The target, a YdhG-like domain-containing protein: MPLRPAEGAPEKLIPVFQELKKLLVPFAAGLKVTDEPRHYALTGPSTPASRGKEVWFGGAVVAKRYVSFHLMPVYAFPDLLRNVSPALKQRMQGKSCFNFTRIDPELISELKRLVKSGYARFKKEGLISS

The starting design, a 91-residue minibinder: DEELDVFYALMLFERLKMMSGADDEEAEELYEKKKEFDKEFDEFMKKMKRSRRRSSRRAGGEEKKFFKKIKKKIAKKLAEAYERFKRRRRQ

Modelled complex:
Amino acid sequence: MPLRPAEGAPEKLIPVFQELKKLLVPFAAGLKVTDEPRHYALTGPSTPASRGKEVWFGGAVVAKRYVSFHLMPVYAFPDLLRNVSPALKQRMQGKSCFNFTRIDPELISELKRLVKSGYARFKKEGLISS
Amino acid sequence: DEELDVFYALMLFERLKMMSGADDEEAEELYEKKKEFDKEFDEFMKKMKRSRRRSSRRAGGEEKKFFKKIKKKIAKKLAEAYERFKRRRRQ
């Protein structure tokens, strides 16, 4: 059942969401895609390494006060965060979620590289087979 | 593998947190509970790293018991949160 964003989410967050969604779109081939006005997510089908479980790769959602960007590879493999800048780390909530209220081109570029590294790591570990 | 099972339970919890993000109160509650689980997991792994230096057999038994226990805690909270999420969406 798809998550629906809260009605009345601030319109100024939609551009932020669209930019964060762009970081995930290149990795959609072979994955299950949730593509909604305020919610984008990629989920991999089960693999032998995931023992019959679908594996969530990541997603973005418009929340009330920010856009939340989730990247599960950094939760599974914290070493991917070794070289993350203090500025990007300050946007983290928990181990795998990054919250944004505006676009910072340097942080987006850094996050883009992290998404690529996360995808490569999930493929290496057999959690995504495409 | 008990560690892999815990990872999947935590991953599902994180996804539910994301799906609830449009509801500030529920999202905040899930965030705080997830933070508690992450802390408990991290402290146990730190303890087990020290224990493995002394005896791998004993560390293996404690590790399995811990993963079973925390998996049960996560599953219970996840089920409670999911039922609240479903009730709100039906109103």
């Amino acid at each position: 059942m798809p998550l629906r964003p809260a009605e009345g989410a601030p319109e100024k967050l939609i551009p932020v969401f669209q930019e964060l969604k762009k970081l995930l779109v290149p990795f959609a081939a072979g994955l299950k895609v949730t593509d909604e006005p305020r919610h984008y997510a990629l989920t991999g089908p089960s693999t032998p390494a995931s023992r019959g479980k679908e594996v969530w790769f990541g997603g973005a959602v418009v929340a009330k006060r920010y856009v939340s960007f989730h990247l599960m590879p950094v939760y599974a493999f914290p070493d991917l965060l070794r070289n993350v800048s203090p500025a990007l780390k300050q946007r983290m909530q928990g181990k795998s979620c990054f919250n944004f209220t505006r676009i910072d081109p340097e942080l987006i570029s850094e996050l883009k590289r992290l998404v690529k590294s996360g995808y490569a790591r999930f493929k290496k570990e057999g959690l995504i087979s495409s | 593998d008990e560690e892999l099972d815990v990872f999947y339970a935590l991953m599902l919890f994180e996804r539910l947190k994301m799906m609830s993000g449009a509801d500030d109160e529920e999202a905040e509650e899930l965030y705080e509970k997830k933070k508690e689980f992450d802390k408990e997991f991290d402290e146990f792994m730190k303890k087990m790293k020290r224990s493995r230096r002394r005896s791998s057999r004993r560390a293996g038994g404690e590790e399995k018991k811990f993963f079973k226990k925390i998996k049960k805690k996560i599953a219970k909270k996840l089920a409670e949160a999911y039922e609240r999420f479903k009730r709100r969406r039906r109103q």

The site combined the target's strand residues His39, Val61 and His70, helical Met72, Tyr75 and Ala76, and loops bearing Trp56 and several lysines and arginines. The binder's helix 1 lay across Trp56, while helix 2 reached Lys64, Tyr75, Gln93 and Lys95. All structures and binding outcomes here were computed predictions, not laboratory measurements. Every mutation was in the binder, and each variant was built on and compared with the reference, the best design up to then.

D5S, K17P and K34S together had a negative predicted effect. The model could not place this variant reliably. Serine could not replace Asp5's salt bridge to the target's Arg51, and proline may have distorted helix 1.

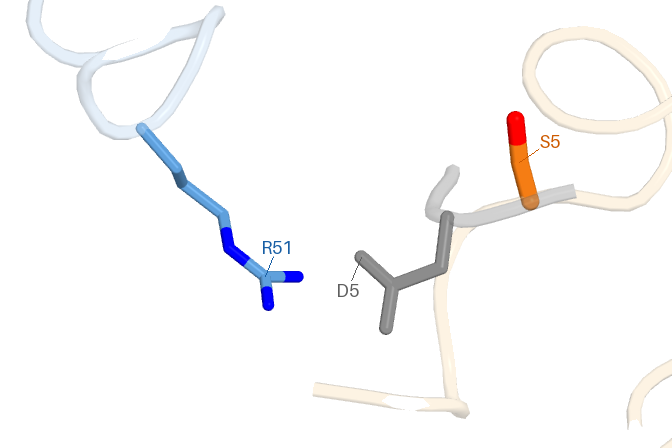
D5S near target Arg51, overlaid on the earlier pose, with the old side chain gray, the new one orange and target residues blue. Dashes in these pictures mark polar contacts in a single prediction; the text counts only contacts that most of the models share.

L4P with L10I gave a poorer predicted binder, with no dependable pose. These helix 1 leucines had rested against the target's Arg51 and Tyr75, respectively. Both replacements suit helices less well than leucine, a possible cause.

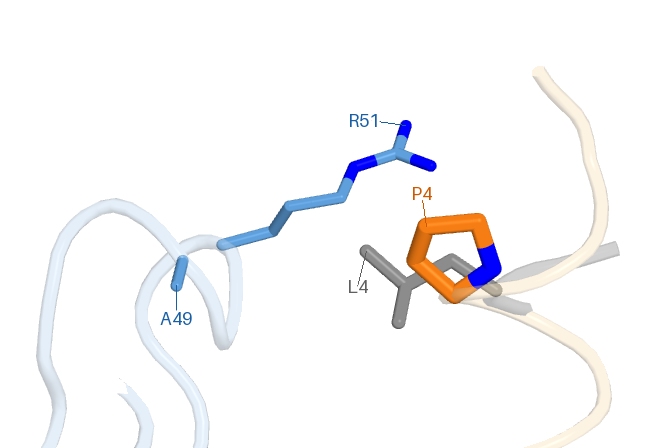
L4P beside target Ala49 and Arg51.

D24W and K34M, both in helix 2, were inferior by the score and left the placement uncertain. Tryptophan removed the charge that had paired Asp24 with the target's Lys64, plausibly a greater loss than Lys34's faint contact with target Tyr75.

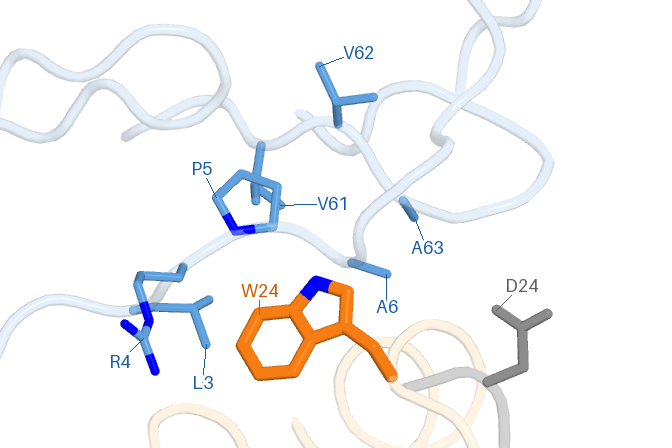
D24W overlaid on the earlier pose, near target Val61, Val62 and Ala63.

E14Y, R15T and R89M made the design far less likely to bind, by the model. No convincing complex emerged. Glu14 and Arg15 had both leaned on the target's Trp56, and Glu14 had hydrogen-bonded to its His70, making them likelier causes than Arg89, which had no lasting contact.

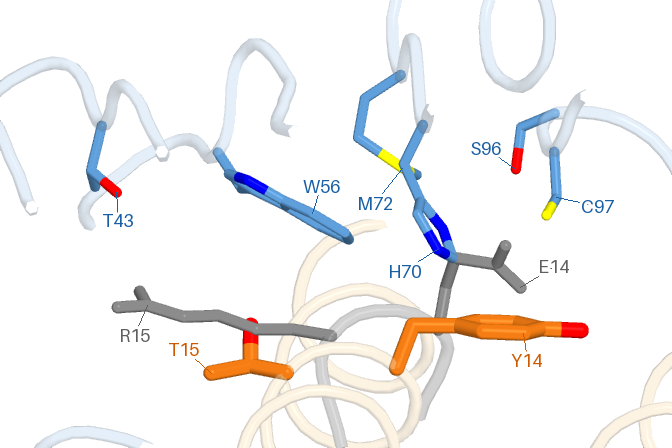
E14Y and R15T overlaid on the earlier pose, around target Trp56 and His70.

The predicted effect of L4M with A22E was positive. Met4 gave up leucine's packing against the target's Arg51, and Glu22, in the loop after helix 1, only grazed target Lys64. An acid may have suited this basic region, but the contacts explained little. This variant became the reference.

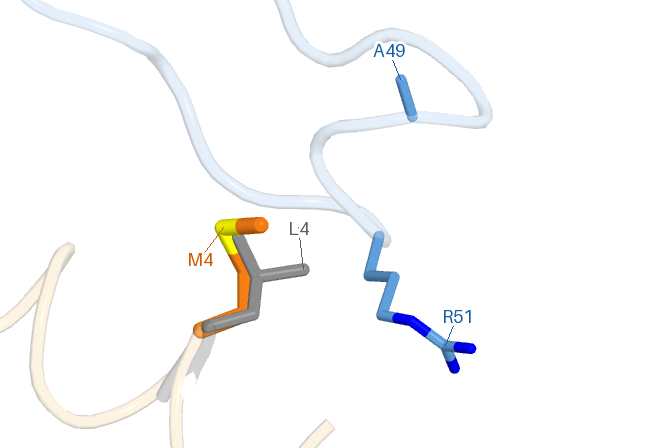
L4M beside target Ala49 and Arg51.

F7Y with R15H was a poorer predicted binder and lacked a trustworthy pose. Phe7 had lain against the target's Tyr75 and Ala76, while Arg15 had hydrogen-bonded to its His39 and covered its Trp56. Histidine may have been too short to do both.

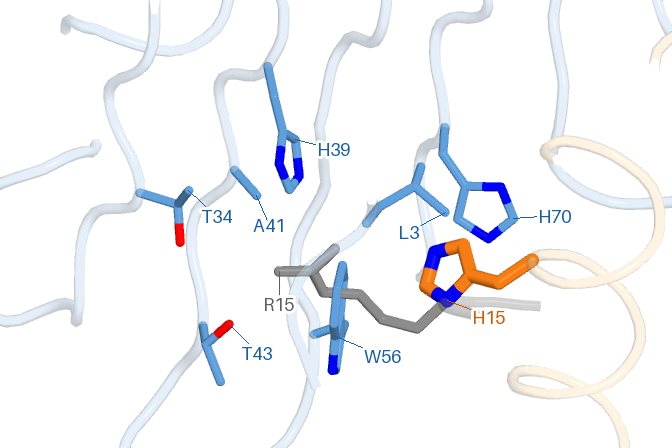
R15H near target His39 and Trp56.

Y31N and D38N proved inferior by the score, and the binding mode was unresolved. On helix 2, Tyr31 had contacted the target's Gln93, and Asp38 had hydrogen-bonded to its Tyr75 beside Lys95. Lost bulk at 31 or lost charge at 38 could have been responsible.

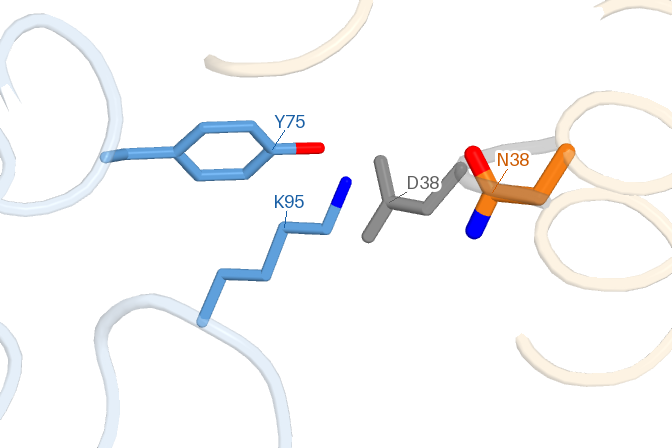
D38N with target Tyr75 and Lys95.

D1Q, E14M and Y31H had a strongly negative predicted effect. The model found no reliable arrangement. In the reference, Glu14 had hydrogen-bonded to the target's His70 and Ser96, which methionine was unlikely to reproduce, although the other mutations may have contributed.

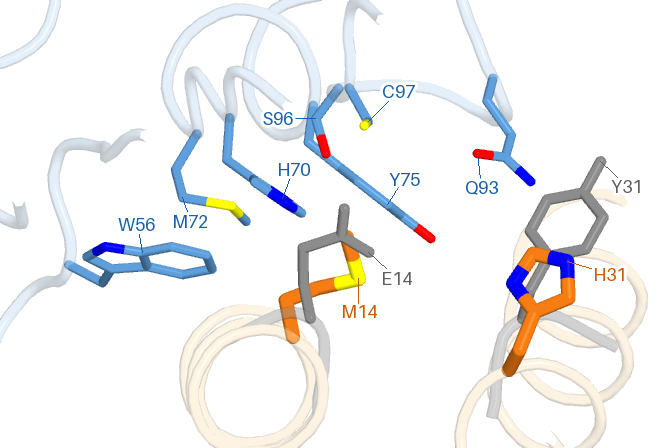
E14M and Y31H among target His70, Gln93 and Ser96.

With Y8L, M18A and K65E, the design was less likely to bind, by the model. Leu8 kept the target's Ser50 but lost its Lys53. Met18 had spread over the target's strands and Trp56, whereas Ala18 reached only Trp56. Position 65 stayed out of contact. Contacts formed elsewhere, but helix 2 lost its packing against target Lys64 and Gln93, suggesting a shifted fit.

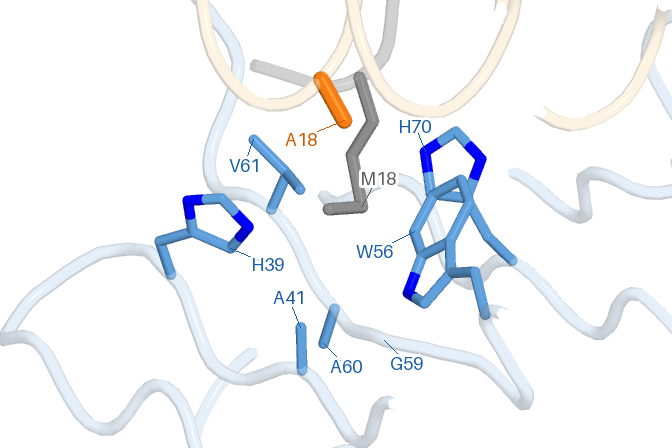
M18A facing target His39, Trp56, Val61 and His70.

F7R, E22R and E28Y yielded a poorer predicted binder. Arg7 merely brushed the target's Tyr75 and Ala76, where phenylalanine had packed, and Arg22 and Tyr28 made only glancing contacts. Despite gains elsewhere, Glu14 lost its packing against target His70. Added positive charge may have suited this basic site badly.

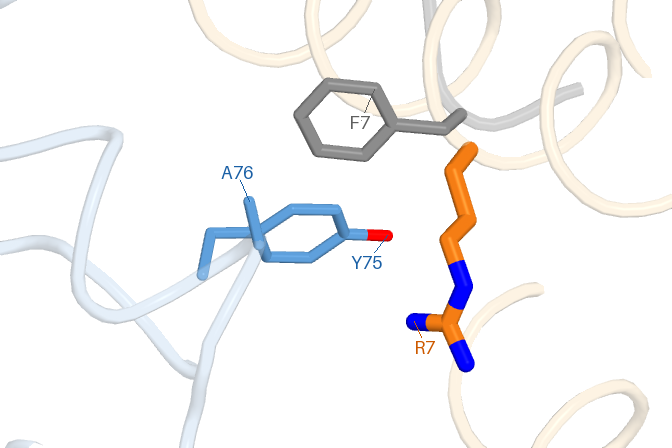
F7R beside target Tyr75 and Ala76.

D1S with M11I was far inferior by the score and could not be positioned with confidence. Asp1 had only skimmed the target's Arg51, while Met11 had nestled among its Val55, Trp56 and Met72. Either the lost terminal charge or the new side-chain shape in these surroundings might have mattered.

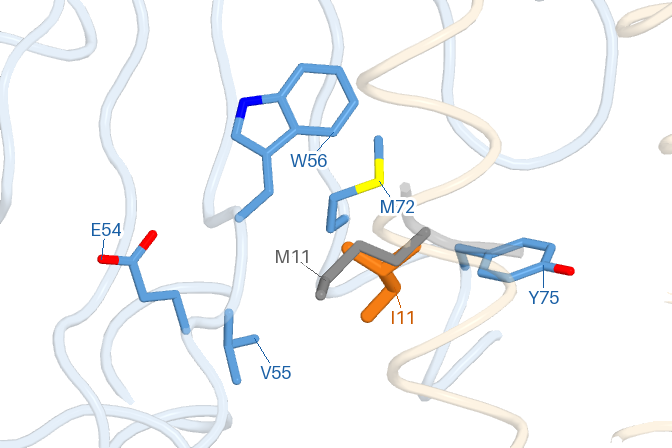
M11I among target Val55, Trp56 and Met72.

For R15P with D24E, the predicted effect was strongly negative, with no credible pose. Glutamate preserved the charge at 24. Proline seemed the likelier cause, since it removed the arginine that had engaged the target's His39 and Trp56 and probably disrupted helix 1.

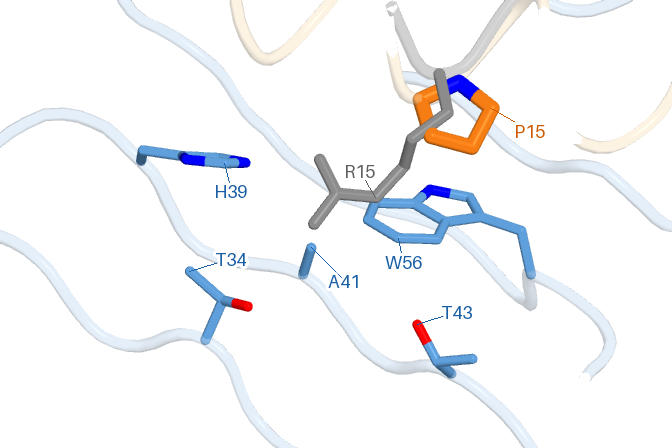
R15P near target His39 and Trp56.

D1Q, E22Q and K34Y made a far poorer predicted binder, of uncertain orientation. All three original residues had touched the target only lightly, so contacts did not explain the drop. Removing two acids may have weakened the expected attraction to the basic site.

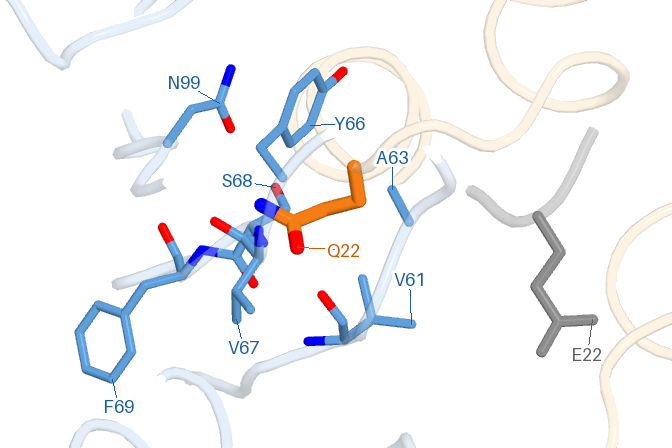
E22Q overlaid on the earlier pose, near target Val61, Ala63 and Tyr66.

Y8N, M19N and G21M left the design much less likely to bind, by the model. Its placement was unreliable. Tyr8 had met the target's Ser50 and Lys53, and Met19 its His39. Small polar asparagines may have forfeited that packing, or methionine may have crowded the binder's loop.

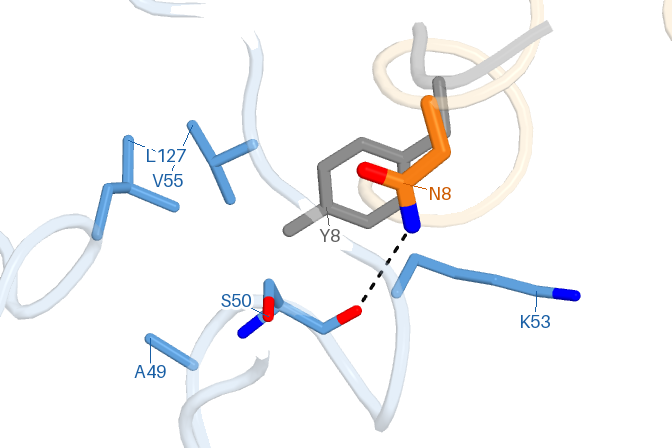
Y8N near target Ser50, Lys53 and Val55.

K17I, M19L and D24E were far superior by the score. Glu24 kept the salt bridge that Asp24 had made to the target's Arg65 in the reference, and packed against that arginine as well as Lys64. Ile17 had no persistent contact, and Leu19 touched target His39 more lightly than methionine had. Glutamate's longer reach may have helped, but no mutation was tested alone. All three were carried forward.

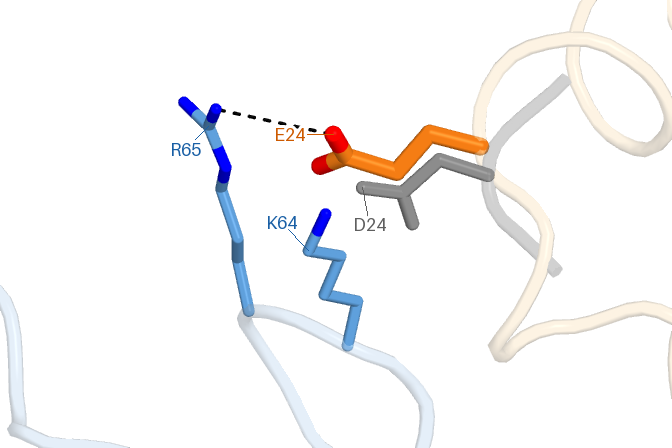
D24E with target Lys64 and Arg65.

M18A with Y31R was a better predicted binder and became the reference. Arg31 retained the packing against the target's Gln93 and added a hydrogen bond to it. Ala18 kept only target His70 from methionine's broad footprint. Since M18A had also appeared in a losing variant, its value probably depended on the accompanying residues.

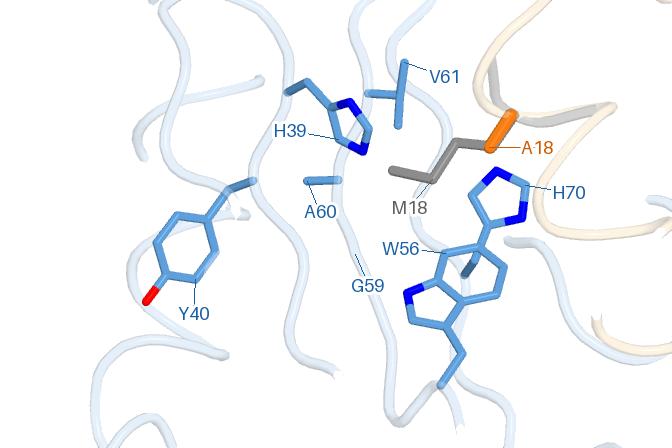
M18A facing target Trp56, Val61 and His70.

K34E and D42F had a negative predicted effect. Glu34 remained marginal to the interface, while Phe42 lost aspartate's salt bridge to the target's Lys95 and found no stable partner. The binder's Asp38 took up a bridge to that lysine, apparently without making up the loss.

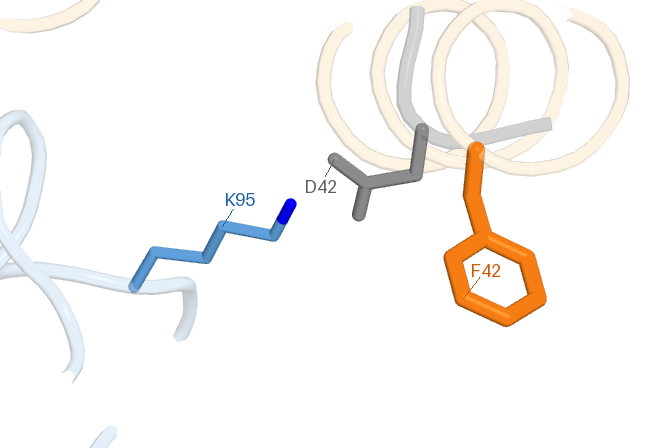
D42F beside target Lys95.

F7I, M11I and G21A made the design more likely to bind, by the model, and were kept. Ile7 held the target's Tyr75 and Ala76, and Ile11 added Tyr75 to methionine's former partners. Ala21 exchanged a backbone hydrogen bond with target Lys64 for packing against Val61 and Ala63. The binder's Tyr8 gained contacts, though Glu14 lost its bond to target Ser96. M11I had fared badly alongside D1S, so either D1S caused that loss or isoleucine needed these later surroundings.

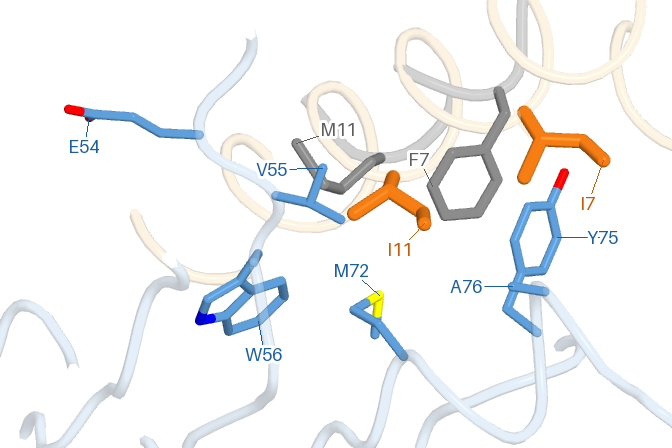
M11I and F7I among target Trp56, Met72, Tyr75 and Ala76.

That variant was the best overall, a far better predicted binder than the start, with a confidently modelled interface. It carried L4M, F7I, M11I, K17I, M18A, M19L, G21A, A22E, D24E and Y31R.

The final sequence: DEEMDVIYALILFERLIALSAEDEEEAEELREKKKEFDKEFDEFMKKMKRSRRRSSRRAGGEEKKFFKKIKKKIAKKLAEAYERFKRRRRQ

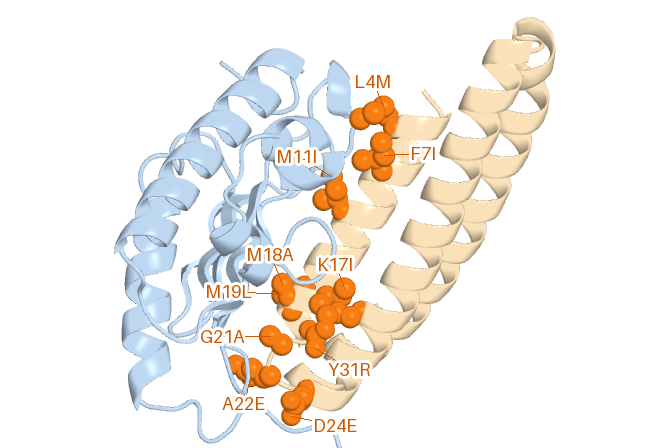
The final complex, with the target pale blue, the binder pale orange and side chains that differ from the start as orange spheres.

The predictions favored a largely nonpolar face on helix 1: hydrophobic residues at 7, 10 and 11 against the target patch spanning Trp56, Met72 and Tyr75, and tyrosine at 8 bonding to the backbone of target Ala49. Beside these, Glu14 and Arg15 lay against the target's Trp56 and hydrogen-bonded to its His70 and His39, respectively. In the final combination, alanine sufficed at 18 and 21, and Arg31 met target Gln93.

Around that core, they favored binder acids facing the target's basic loops: Asp5 at Arg51, Glu22 at Arg38, Glu24 at Arg65, and Asp38 and Asp42 at Lys95. The changes to avoid were prolines in helix 1, replacement of Tyr8, Glu14 or Arg15, and removal of peripheral acids, including Asp1. Because mutations always came in groups, each of these preferences remained an inference.